Mutations in a nanobody modeled against a Carboxylicivirga HPt domain

An aspartate set between two histidines, roughly a helical turn from each, marked the site examined here on an HPt domain-containing protein from Carboxylicivirga. The site also took in a second helix and the loop that follows it.

Target sequence: MDVKNIFIKETSDNLAVLEQELVALVQPSKRALEIVIRTMHNIKGTAPMVGYNTLPIIAQPIEKAYNKALSSGEDIDHTMVDKTIHAVSILKDLLISEEAHTPQTKEEQKVLVDYFNSING

Starting nanobody sequence: QVQLQESGGGLVQAGGSLRLSCAASGNIFDLYRMGWYRQAPGKEREFVAAILTTGSTFYADSVKGRFTISRDNAKNTVYLQMNSLKPEDTAVYYCASRLLSYWGQGTQVTVSS

All structures were computer models of the two proteins together, and every binding outcome was a prediction rather than a measurement. Each variant was built from and compared with the parent, the best design up to that point. All mutations were in the binder, whose residues are numbered sequentially and not by an antibody scheme. The starting design could not be placed on the target with confidence.

Variant 1. L99K underperformed the parent in silico. It exchanged a hydrophobic side chain in CDR3 for a long, positively charged one. Neither design had a reliable pose, so contacts could not explain the result, and the starting design remained the parent.

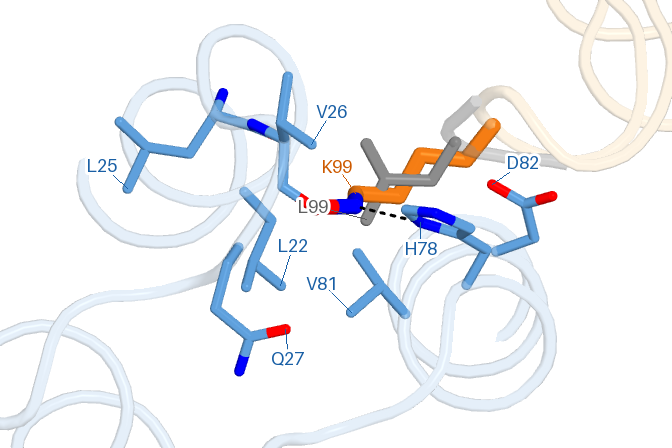
L99K near target Leu25, Val26, His78 and Asp82, with the old side chain in gray, the new one in orange and target residues in blue. Each close-up shows one of several predicted models, with close polar atoms joined by dashes; the text goes by what most predictions agree on, which may be fewer bonds.

Variant 2. S101I also underperformed in silico and was dropped. A small polar residue in CDR3 became a branched hydrophobic one, but the placement of the binder stayed uncertain and offered no structural explanation.

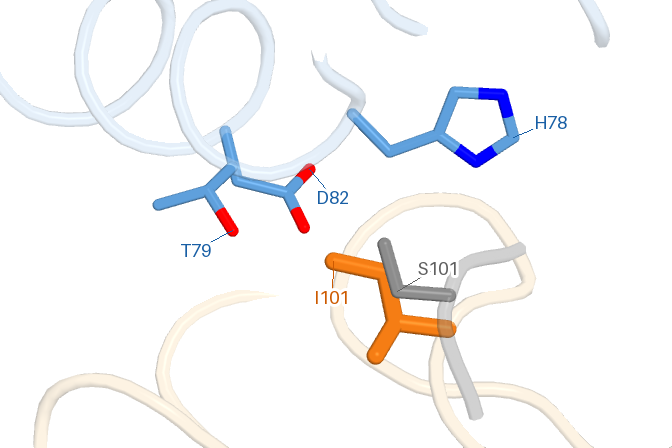
S101I with target His78, Thr79 and Asp82.

Variant 3. With S56K, the design outperformed the parent in silico and replaced it. The complex now had a credible pose, in which the new CDR2 lysine formed a salt bridge with target Glu19. The lysine also lay close to the like charge of target Lys92. The attraction probably outweighed that repulsion and helped to fix the orientation of the binder.

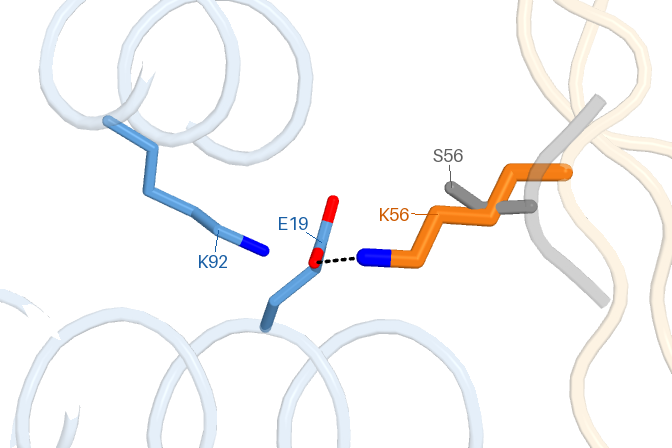
S56K with target Glu19 and Lys92.

Variant 4. L99A outperformed the parent in silico by a wide margin and was carried forward with S56K. Binder Leu99 had rested against target Leu25, Val26, Pro28, His78 and Val81, with a backbone hydrogen bond to His78. The alanine only grazed target His78, Thr79 and Asp82, but CDR1 gained contacts: Tyr32 and Arg33 both settled against Asp82, and Arg33 hydrogen-bonded to His78. Removing bulk from CDR3 may have let the neighboring loop seat better, so a side chain with extensive contacts was not necessarily a helpful one.

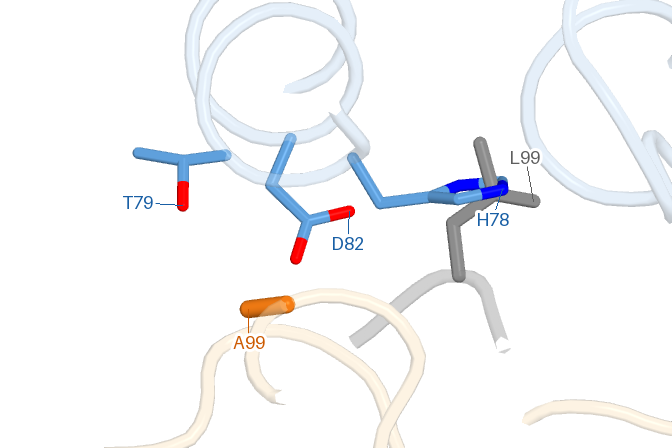
L99A with target His78, Thr79 and Asp82, the old binder laid onto the new pose.

Variant 5. R33V+R98G underperformed in silico and was not kept. In the parent, Arg33 of CDR1 formed a salt bridge with target Asp82, hydrogen-bonded to His78 and the backbone of Leu22 and Val23, and lay against Val23, Asp82 and Ile85. Arg98 of CDR3 leaned on target His78 and hydrogen-bonded to it and to the Val26 backbone. The valine offered only contact with Ile85 and a backbone hydrogen bond to Asp82, while the glycine brushed His78 and Asp82. The pose shifted: binder Asp30 paired with target Lys83, Tyr32 moved from target Asp82 to Ser89, and binder Tyr37 left Val26. The new contacts apparently did not make up for those lost.

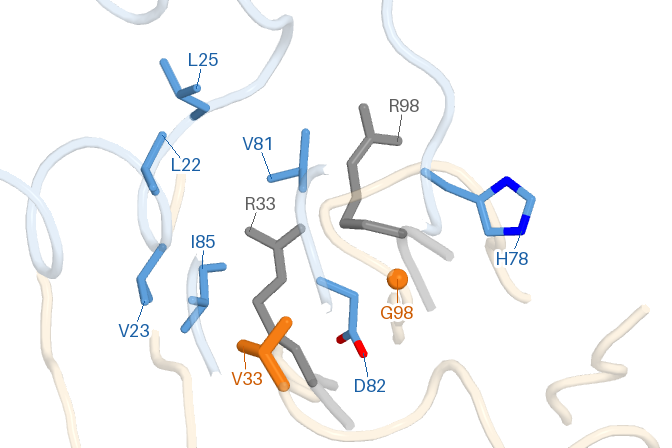
R33V+R98G with target Leu22, Val23, His78, Asp82 and Ile85.

Variant 6. R98G+S101E underperformed severely in silico, and the parent stood. Binder Ser101 had made no stable contact with the target, whereas Arg98 had engaged target His78 and Val26. The variant had no dependable pose. Removing a positive charge and adding a negative one near target Asp82 could have been unfavorable, but the two effects could not be separated.

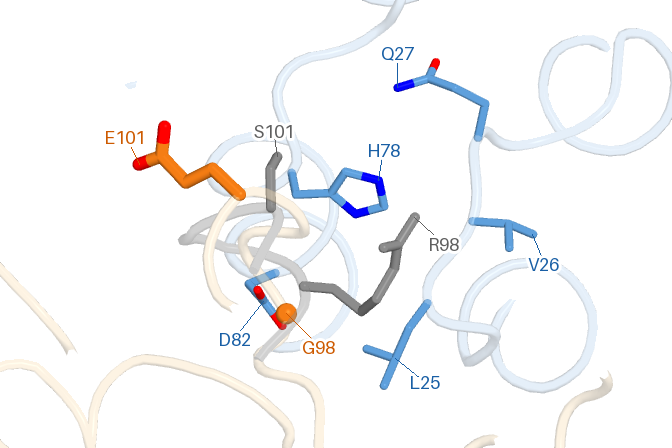
R98G+S101E with target Val26, His78 and Asp82.

Variant 7. R98G alone underperformed by a large margin in silico and was discarded. The glycine kept only a glancing contact with target His78, losing the hydrogen bonds to that residue and to Val26. In CDR1, Tyr32 left target Ile85 and His86, and Arg33 lost its bond to the Leu22 backbone. Binder Ala99 and Leu100 moved against His78 and Val26, respectively, and Tyr59 gained a backbone hydrogen bond to target Gln20, without rescuing the design. Arg98 thus appeared to be an anchor between helix and loop. The milder loss when R33V accompanied this mutation may have reflected the different pose of that variant.

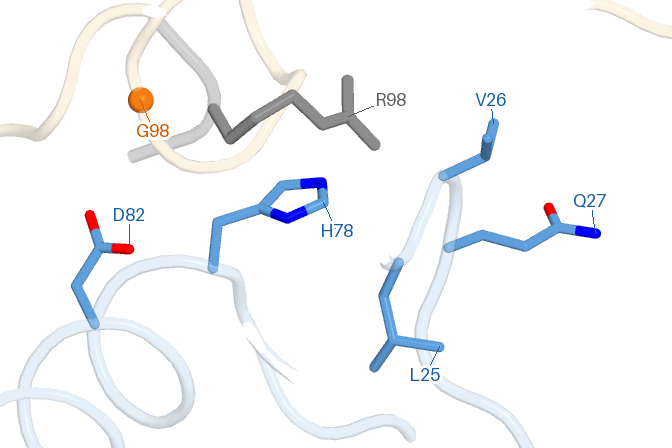
R98G with target Leu25, Val26, His78 and Asp82.

Variant 8. Y32V underperformed sharply in silico and was not retained. The ring of binder Tyr32 had stretched along the target helix over Asp82, Ile85 and His86, while valine reached only Asp82. Binder Phe58 also lost contact with target Gln20. The short side chain was probably unable to cover this stretch of helix.

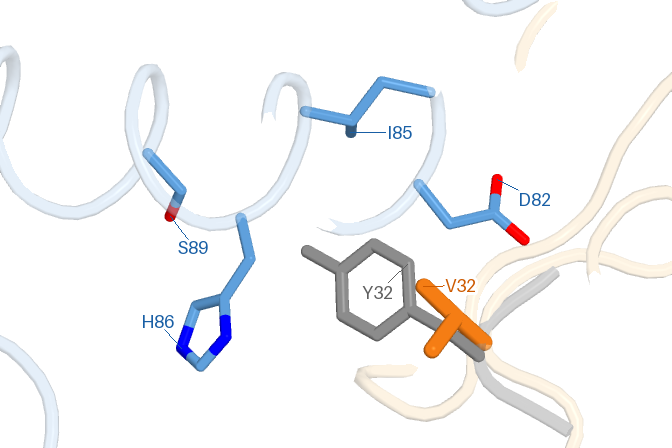
Y32V with target Asp82, Ile85 and His86.

Variant 9. For L52V, the result was a large underperformance in silico, leaving the parent in place. Leu52 of CDR2 had just brushed target Ile85, and the valine made similarly faint contact with Val23 and Ile85. The greater change lay elsewhere: binder Tyr32 came away from target Asp82, Ile85 and His86, although Tyr59 gained the backbone hydrogen bond to Gln20. Bulk at position 52 may have supported the placement of CDR1 despite touching the target so little.

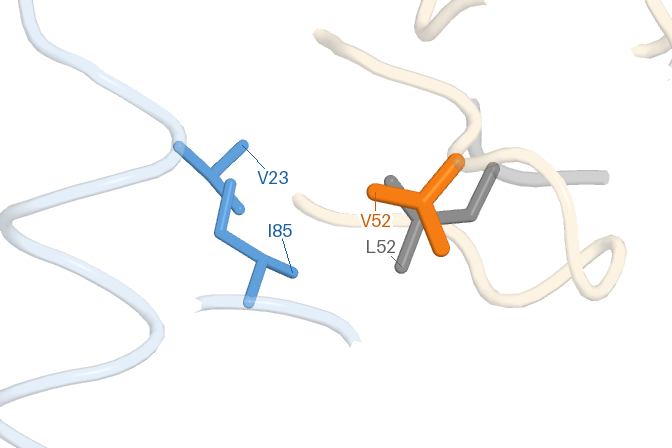
L52V with target Val23 and Ile85.

Variant 10. Y32R heavily underperformed the parent in silico and was set aside. An arginine could in principle have paired with target Asp82, but no reliable pose emerged. A flexible, charged chain seemed a poor substitute for the ring that had covered Asp82, Ile85 and His86.

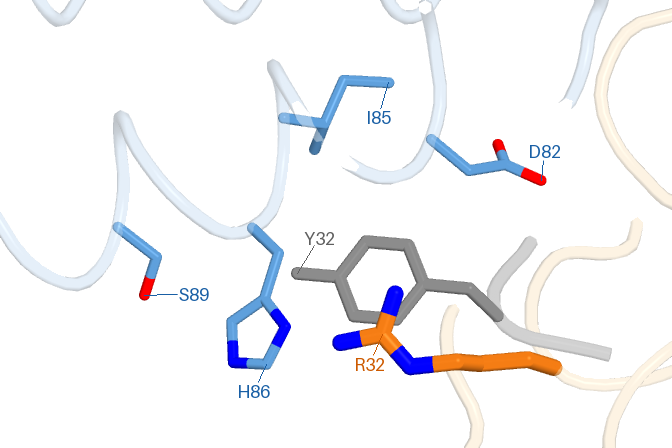
Y32R with target Asp82, Ile85 and His86.

Variant 11. F58T underperformed substantially in silico, so the phenylalanine stayed. In the parent, this CDR2 ring lay across target Glu19, Gln20 and Val23, whereas threonine touched only Val23. A flat ring can rest on the carbon portions of polar side chains as well as on hydrophobic ones, and the loss of that coverage was the likely cost.

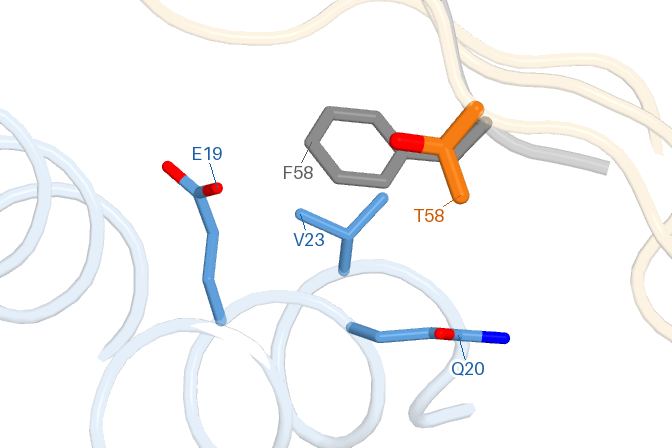
F58T with target Glu19, Gln20 and Val23.

Variant 12. Y32L fell far short of the parent in silico and was dropped. The leucine scarcely reached target Asp82 and missed Ile85 and His86. Binder Arg33 lost its hydrogen bonds to target His78 and the Leu22 backbone, while Ala99 gained a backbone hydrogen bond to Asp82. Hydrophobic character alone did not appear to be enough at position 32.

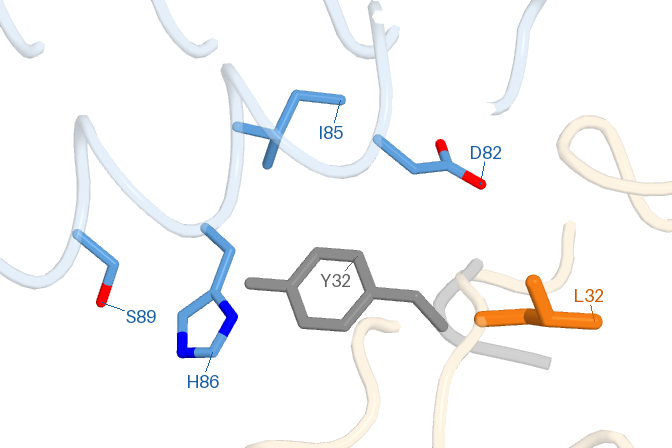
Y32L with target Asp82, Ile85 and His86.

Variant 13. Y32H underperformed in silico and was not adopted, though the loss was smaller than with valine, arginine or leucine. The histidine lay against target Asp82 and hydrogen-bonded to it, but did not extend to Ile85 or His86. Binder Arg33 lost its packing against Asp82 and its bond to the Leu22 backbone. A small polar ring seemed to fill the role of tyrosine only in part.

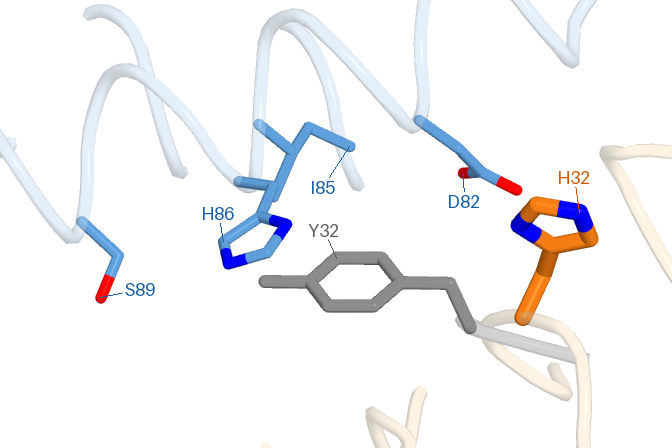
Y32H with target Asp82, Ile85 and His86.

Variant 14. With F58R, the design underperformed greatly in silico, and the parent was unchanged. The ring that had covered target Glu19, Gln20 and Val23 was gone, and the binder could no longer be placed reliably. Although Glu19 offered an opposite charge, the result suggested that this position needed a nonpolar face more than a second cation near binder Lys56.

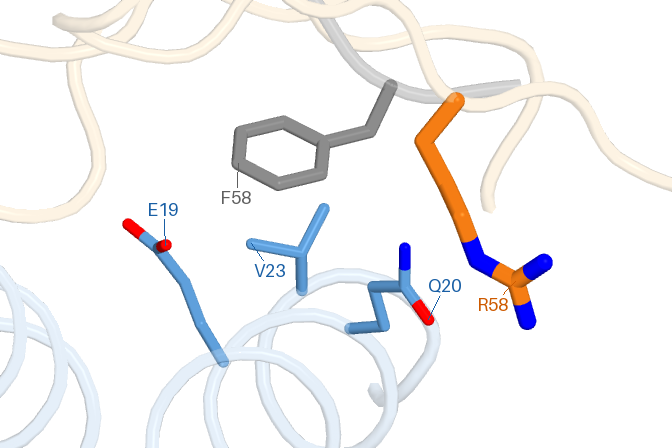
F58R with target Glu19, Gln20 and Val23.

Variant 15. Y32L+F58W underperformed by a wide margin in silico and was discarded. It replaced both the ring over target Asp82, Ile85 and His86 and the ring over Glu19, Gln20 and Val23, and yielded no trustworthy pose. Because Y32L had been very costly alone, the effect of tryptophan at position 58 remained unknown.

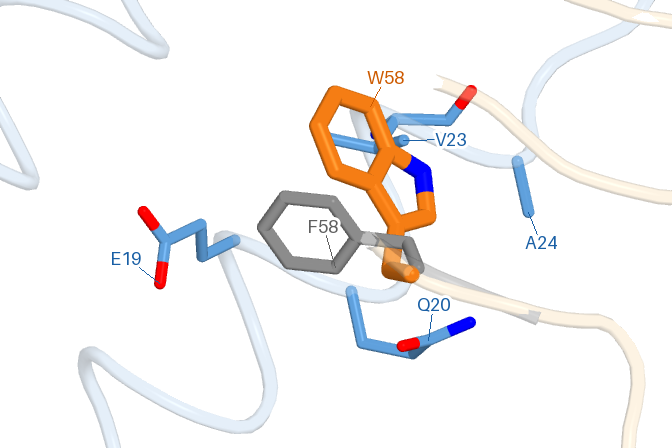
F58W with target Glu19, Gln20, Val23 and Ala24, the variant laid onto the earlier design's pose.

Variant 16. L52F+L100P outperformed the parent in silico, and both mutations were carried forward. Where binder Leu52 had only skimmed target Ile85, the phenylalanine rested on both Val23 and Ile85. Position 100 in CDR3 made no steady contact as either leucine or proline. Binder Ala99 drew closer to target Thr79 and Asp82, and Tyr59 formed the backbone hydrogen bond to Gln20. In exchange, Tyr32 left Ile85, and Arg33 left Val23 and the Leu22 backbone. Better filling of the hydrophobic patch would fit the loss seen with L52V, but the proline may also have helped by stiffening CDR3, and neither mutation was tested alone.

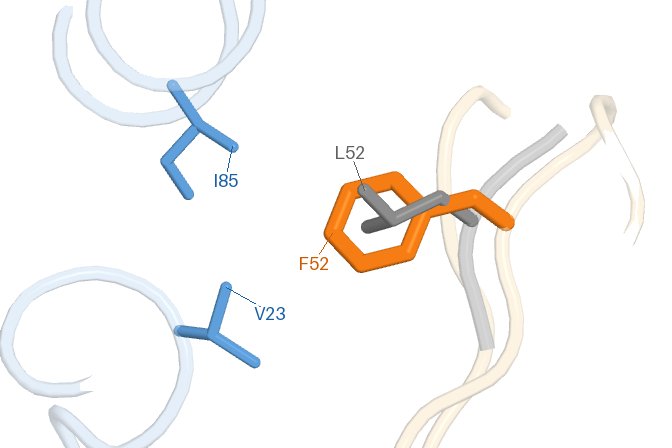
L52F with target Val23 and Ile85.

Variant 17. Y32F+R33L underperformed the new parent markedly in silico and was not kept. The ring at binder position 32 moved from target Asp82 and His86 to Ile85 and His86. Leu33 lay against Val23 and Ile85 but could not make the salt bridge that Arg33 had formed with Asp82. Binder Arg98 took up a salt bridge with Asp82 and lost its hydrogen bond to the Val26 backbone. Losing the Arg33 charge plausibly pulled Arg98 from its place, although the missing tyrosine hydroxyl could also have contributed.

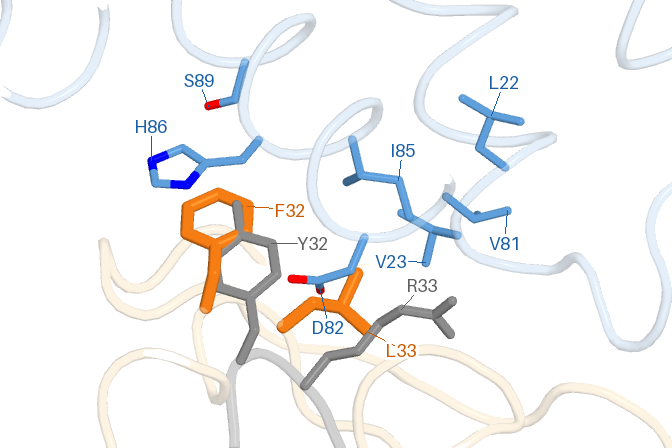
Y32F+R33L with target Val23, Asp82, Ile85 and His86.

The best design overall was variant 16, which carried L52F+S56K+L99A+L100P. It far outperformed the starting design in silico, and its interface was predicted with confidence.

Final nanobody sequence: QVQLQESGGGLVQAGGSLRLSCAASGNIFDLYRMGWYRQAPGKEREFVAAIFTTGKTFYADSVKGRFTISRDNAKNTVYLQMNSLKPEDTAVYYCASRAPSYWGQGTQVTVSS

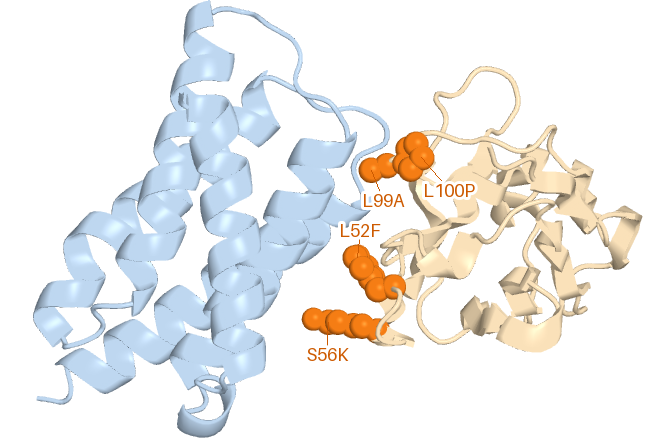
The whole final complex, with the target in pale blue, the binder in pale orange and side chains that differ from the start as orange spheres.

The predictions favored a binder that met this target with positive charges and aromatic rings. Arg33 paired with target Asp82, and Lys56 with Glu19 despite the nearby Lys92. Arg98 held target His78 and hydrogen-bonded to the loop backbone at Leu25 and Val26. Among the rings, Tyr32 covered target Asp82 and His86, Phe58 covered Glu19, Gln20 and Val23, and Phe52 spanned Val23 and Ile85, though its benefit was seen only together with Pro100. Framework Phe47 rested on target Val23 and Ala24, and Tyr59 added a backbone hydrogen bond to Gln20. At position 99, beside target His78, Thr79 and Asp82, the models preferred a small alanine to leucine or lysine.

The predictions disfavored removing Arg98, shrinking the side chain at position 52 or 58, and replacing Tyr32 with an aliphatic residue or a smaller ring. Both variants lacking Arg33 also fared worse, though each carried a second mutation. Positive charge was not a general remedy: arginine in place of the ring at position 32 or 58 greatly weakened predicted binding, even beside an acidic target residue.